The target is a DUF2218 domain-containing protein from Pseudomonas.

Target sequence: MTISTARITTATPSRYITRLCKHWGHKFEVTFDEQKGLIQFPAGTCQLEAQDGVLLAKIEFPSEDLEKMEEVVADHLQRMGSGEALIIEWARA

Starting minibinder: SRAARALQRFLLRNGDKLRPPRAERRAFREFYPEFRRQGMSRREARRRFRRLVEAYYAMVDPPP

All structures here are modelled, and every effect on binding is predicted from those models rather than measured.

## Mutant 1: R9F

Arg9, in the binder's first helix, forms a salt bridge with the target's Glu64. With phenylalanine there, computed binding goes down, so the starting sequence remains the working design. The mutant cannot be placed reliably on the target, but a positive side chain plausibly suits this acidic patch better than an uncharged one.

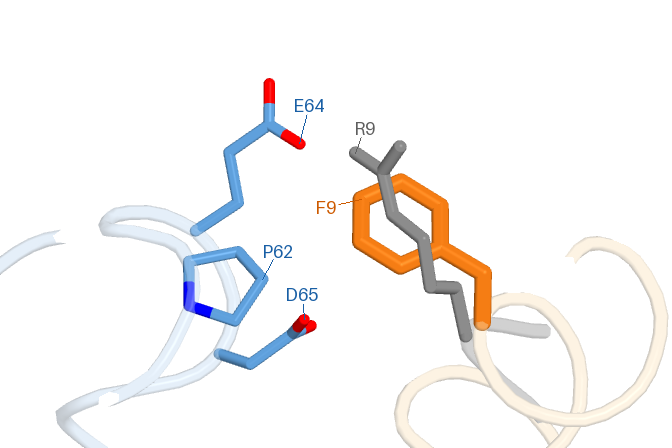
R9F beside target Pro62, Glu64 and Asp65, with the old side chain gray, the new one orange and the target's residues blue. The close-ups each come from a single predicted structure, whose polar contacts are dashed; the text goes by what most predictions agree on, which may be fewer bonds.

## Mutant 2: L12M and Q38D

Binder Leu12, in helix 1, rests against target Asp65, while Gln38 in helix 2 has no lasting contact. The pair ranks far higher and becomes the working design.

Met12 keeps the Asp65 contact and also reaches target Lys68 and Met69, and binder Tyr56 gains a hydrogen bond to Lys68. Asp38 stays off the interface. The longer, more flexible methionine is the likelier contributor, though neither change is tested alone.

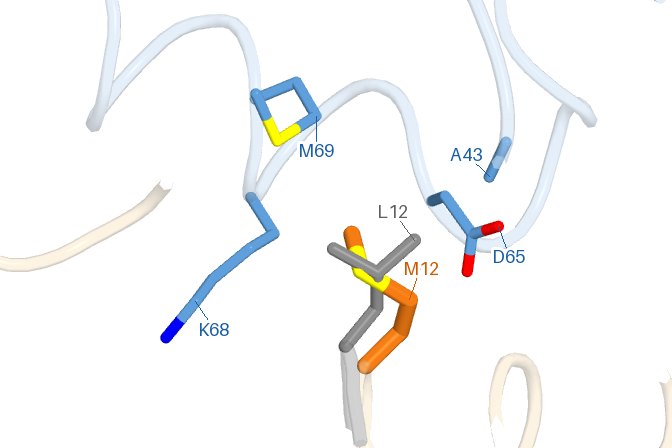
L12M among target Ala43, Asp65, Lys68 and Met69.

## Mutant 3: L52A

Leu52 lies in binder helix 3 and has no regular partner on the target. Trimming it to alanine sends computed binding up, and the change is kept. Ala52 has no partner either, so the contacts don't explain the gain.

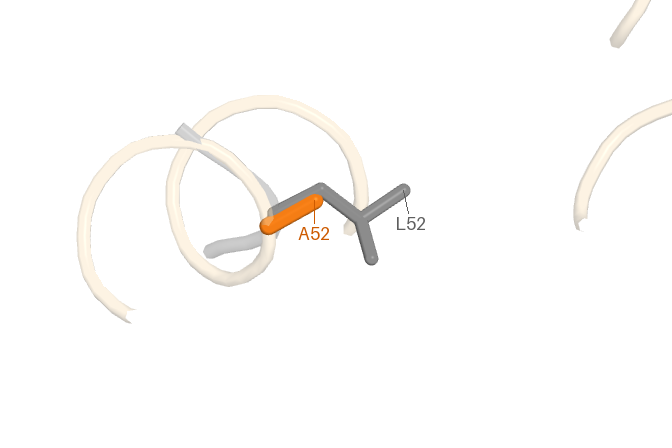
L52A, with no target residue near enough to draw.

## Mutant 4: D16L and M59Y

Binder Asp16, in helix 1, forms a salt bridge with target Lys68. Met59, in helix 3, nestles against target Phe28, Phe41 and Met69 and makes a backbone hydrogen bond to Trp24. This mutant ranks far lower and is dropped.

No dependable bound structure emerges. Leucine cannot make the salt bridge, and a rigid tyrosine may fit poorly where methionine can bend, but the two effects can't be separated here.

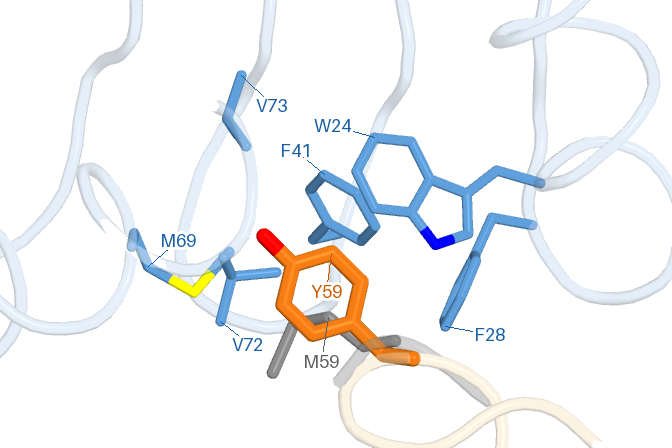
M59Y laid onto the earlier design's pose, among target Trp24, Phe28, Phe41, Met69, Val72 and Val73.

## Mutant 5: D61H

Asp61, in the binder's C-terminal loop, hydrogen-bonds through its backbone to target His76. Computed binding goes down with histidine, so aspartate stays. His61 only grazes target His23 and His76. One possibility is that a negative side chain is preferred near these histidines and the target's Arg79.

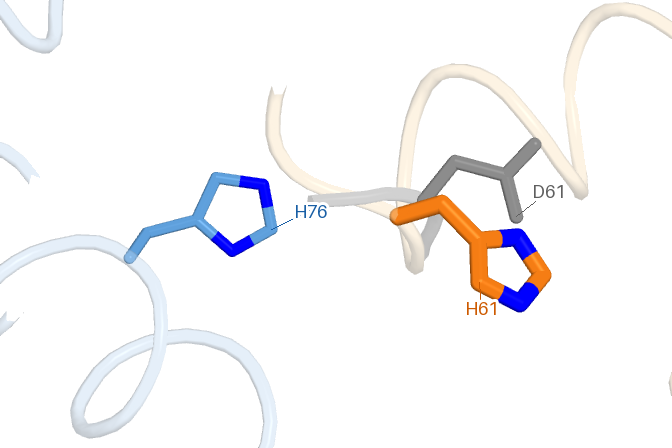
D61H next to target His76.

## Mutant 6: A58Y

Ala58, in binder helix 3, touches target Lys27 and Phe28 and makes a backbone hydrogen bond to Trp24. The tyrosine version ranks higher and takes over as the working design.

Tyr58 lies against target His23, Trp24, His26 and Lys27 and hydrogen-bonds to the backbone of His23. Binder Met12 also picks up target Ala43, and binder Ala55 meets target Phe28. The ring probably covers a stretch of target helix that a methyl group cannot reach.

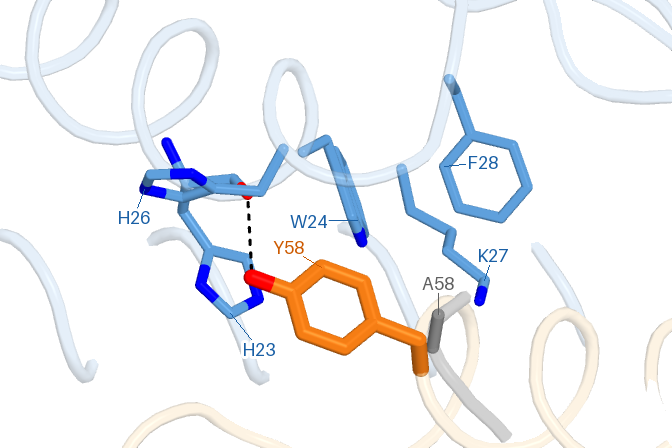
A58Y against target His23, Trp24, His26, Lys27 and Phe28.

## Mutant 7: R13K

Binder Arg13, in helix 1, touches target Glu64 and pairs with Asp65 in the starting model, but holds neither contact in the working design. Lysine leaves computed binding about level and is not adopted. It keeps the positive charge and likewise finds no steady partner.

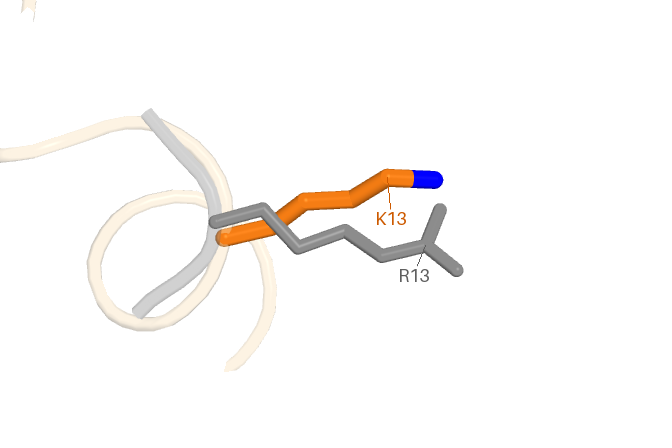
R13K, with no target residue within drawing range.

## Mutant 8: D61H

The change at binder Asp61, whose backbone still bonds to target His76, is now made with Tyr58 present. The mutant ranks lower and is set aside.

This time the backbone bond survives. Binder Met59 gains its own backbone bond to His76, and binder Pro62 meets target Asp75 and His76, while binder Met12 loses Ala43 and Pro63 loses His76. Since keeping the bond doesn't rescue histidine, the aspartate side chain itself seems to matter.

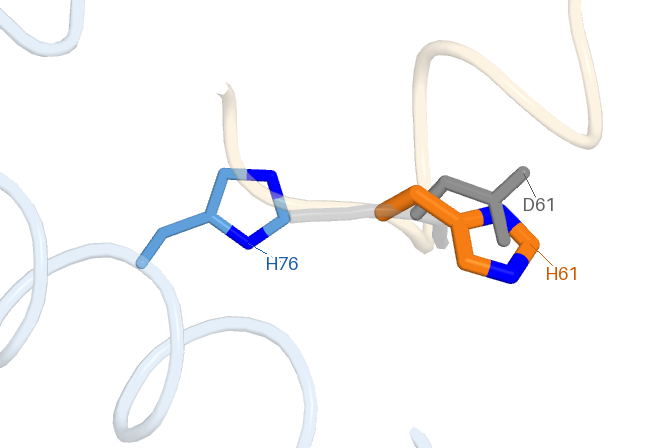
D61H and the target's His76.

## Mutant 9: R13K and D61H

Here the binder's unengaged Arg13 changes together with Asp61, the backbone partner of target His76. Computed binding goes down, and neither change is kept. The contacts shift just as in mutant 8, which, with R13K neutral alone, points to histidine as the cause.

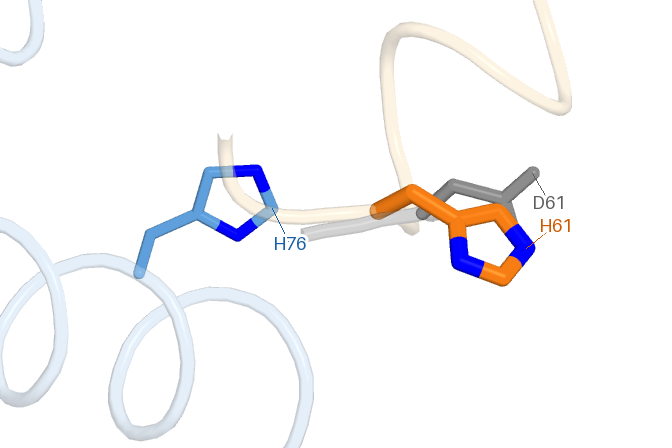
The D61H change of this pair, beside target His76.

## Mutant 10: R13K and P20N

Neither Arg13 nor Pro20, in the loop after binder helix 1, consistently touches the target. The mutant ranks about the same, and the working design stands. Both new residues remain unengaged, and target His76 trades its contact with binder Pro63 for one with Pro62.

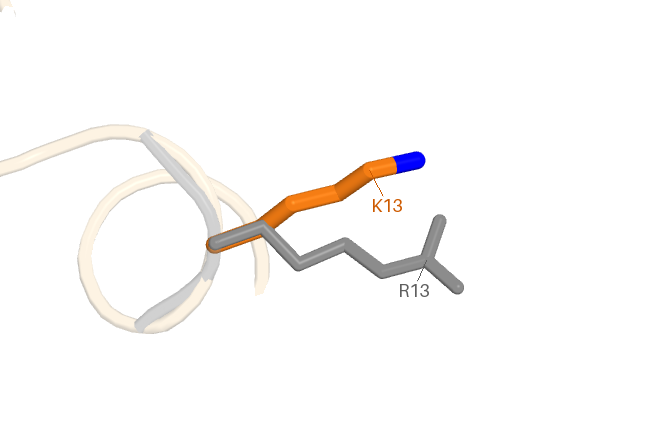
The R13K change of this pair, with no target residue close enough to show.

## Mutant 11: A55F and Y58S

In binder helix 3, Ala55 sits against target Lys27 and Phe28, while Tyr58 covers His23, Trp24, His26 and Lys27. Computed binding goes down sharply, and both changes are discarded.

Phe55 touches only Phe28. Ser58 contacts Lys27 and Phe28 but lacks the hydrogen bond to His23, and binder Met12 loses target Ala43. Removing the tyrosine is probably costly, given mutant 6, though extra bulk at position 55 may add to the loss.

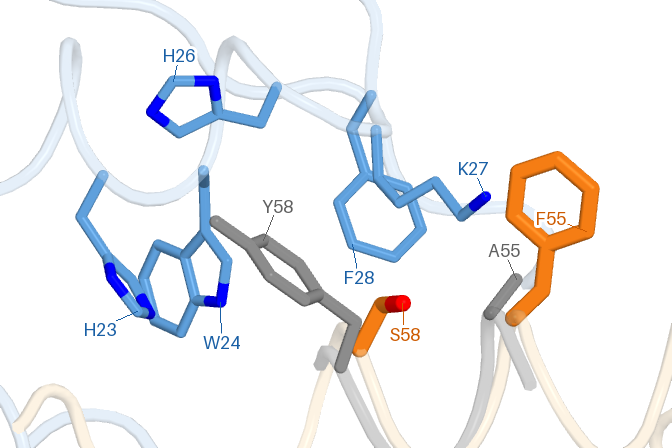
Y58S and A55F facing target His23, Trp24, His26, Lys27 and Phe28.

## Mutant 12: Y57F

Tyr57, in binder helix 3, makes no persistent contact with the target. Removing its hydroxyl leaves the ranking essentially unchanged, so tyrosine stays. Phe57 makes none either, suggesting that the hydroxyl has little role at the interface.

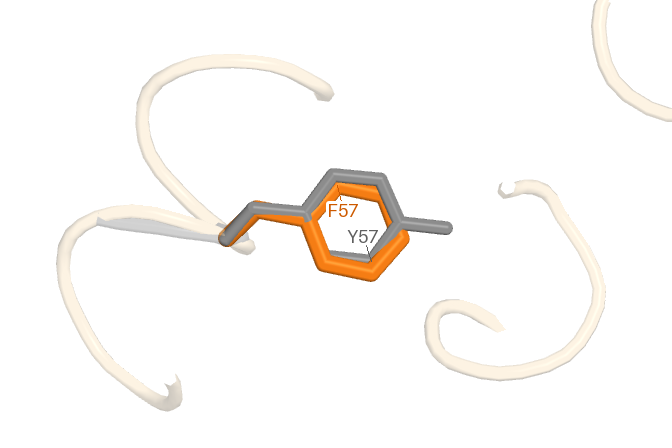
Y57F, with no target residue near enough to appear.

## Mutant 13: R48A

Binder Arg48 sits earlier in helix 3, without a stable target partner. Computed binding holds about steady with alanine, which is not carried forward. Ala48 is also unengaged, so this charge appears dispensable.

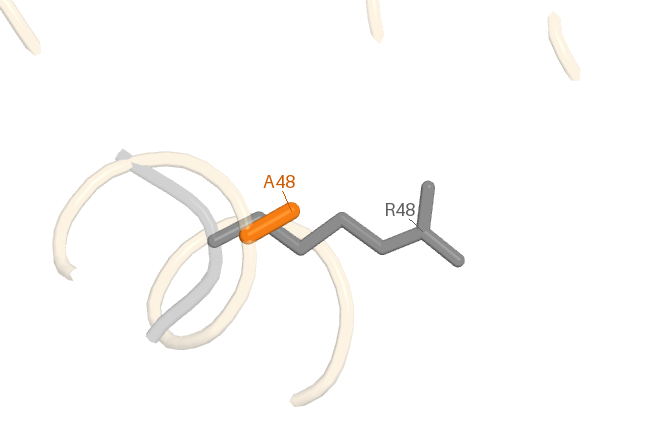
R48A, too far from the target for any of its residues to be drawn.

## Mutant 14: E24A

Glu24 belongs to binder helix 2 and has no lasting target contact. The alanine mutant ranks roughly level with the working design, which is retained. Ala24 adds no contact, as one would expect away from the interface.

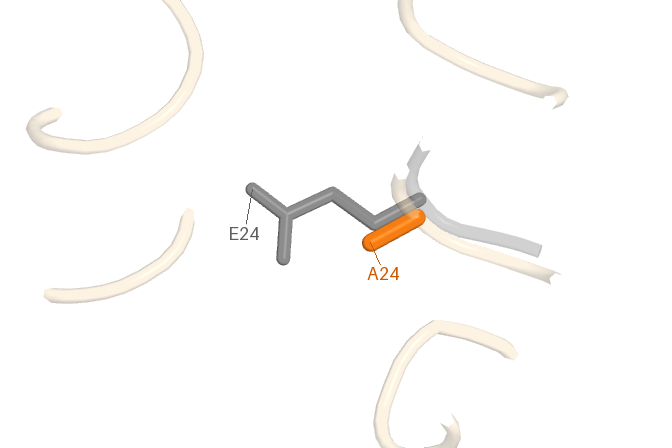
E24A, with no target residue in range.

## Mutant 15: K17R

Lys17, in binder helix 1, has no regular contact with the target. Arginine makes little difference to computed binding, and lysine is kept. The swap preserves the charge and creates no new interaction.

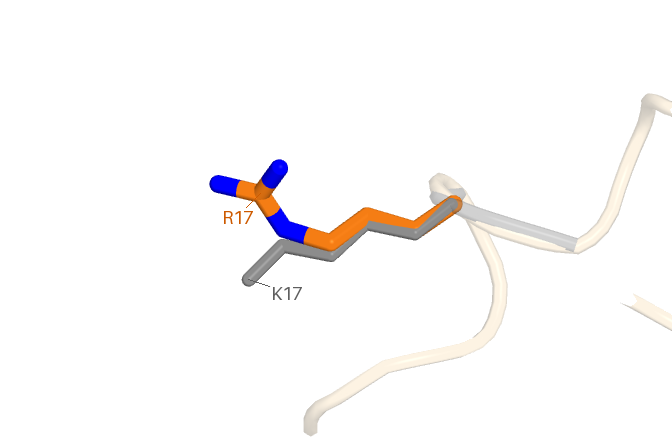
K17R, with no target residue close enough to include.

## Mutant 16: R9S

In the working design, binder Arg9 no longer holds its salt bridge to target Glu64 or any other steady contact. Serine ranks lower, so arginine remains.

Ser9 just brushes target Glu64 and Asp65. Target Ala43 passes from binder Met12 to Gln8, and Met12 regains target Lys68. Both serine and phenylalanine remove a positive charge near acidic residues, so longer-range attraction may be what is lost.

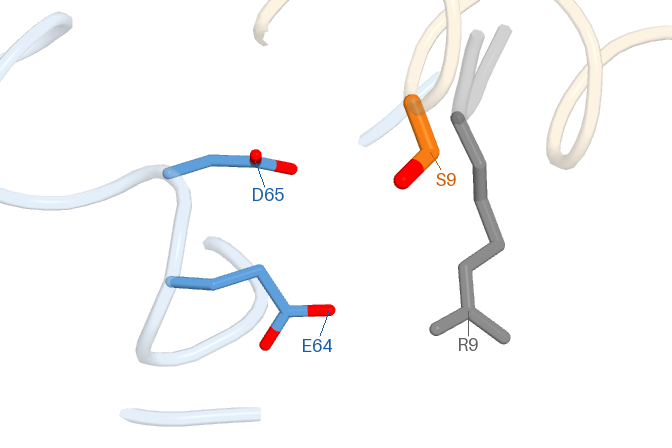
R9S near target Glu64 and Asp65.

## Mutant 17: D16R

Binder Asp16 forms the salt bridge from helix 1 to target Lys68. With arginine in its place, computed binding goes down steeply, and the change is rejected. Arg16 puts a positive charge close to Lys68, probably turning attraction into repulsion. Loss of the same bridge may also have contributed in mutant 4.

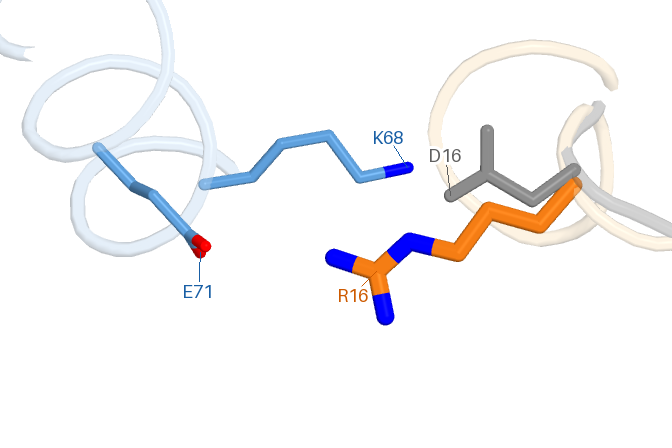
D16R near target Lys68 and Glu71.

The best design overall is mutant 6, which carries L12M, Q38D, L52A and A58Y. It ranks far higher than the start, and its interface is predicted with confidence.

Final sequence: SRAARALQRFLMRNGDKLRPPRAERRAFREFYPEFRRDGMSRREARRRFRRAVEAYYYMVDPPP

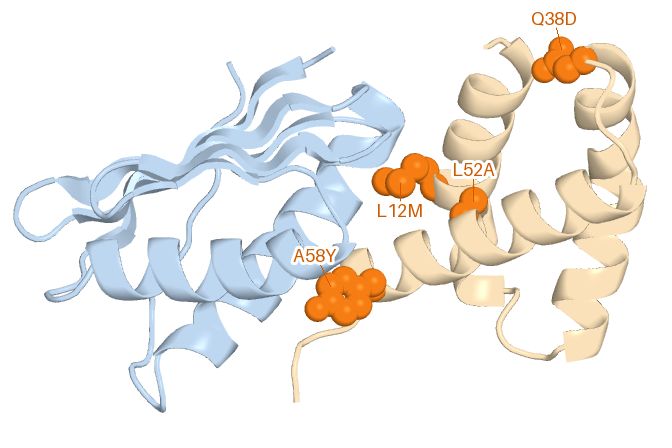
The final complex, with the target pale blue, the binder pale orange and the side chains that differ from the start as orange spheres.

Against this target, the predictions favor a binder whose helix 3 offers a tyrosine at 58 for the target surface from His23 to Lys27, and a flexible hydrophobic methionine at 59 for Phe28, Phe41 and Met69. Alongside them, binder Ala55 fits against target Lys27 and Phe28, Tyr56 hydrogen-bonds to Lys68, and Val60 meets Val72. In the binder's tail, aspartate is preferred to histidine at 61, and Pro62 and Pro63 lie against the target helix around Arg79, although those prolines are never varied.

In binder helix 1, the favored pattern is a negative charge at 16 for target Lys68, methionine at 12 for Asp65 and Met69 (tested only with Q38D), and arginine at 9 near the acidic patch. Off the interface, alanine is preferred to leucine at 52, while the changes tried at 13, 17, 20, 24, 48 and 57 matter little.

The predictions argue against a positive charge at 16, uncharged replacements at 9 and histidine at 61. Large rings at 55 or 59 and serine at 58 also look unfavorable, but that evidence comes only from double mutants.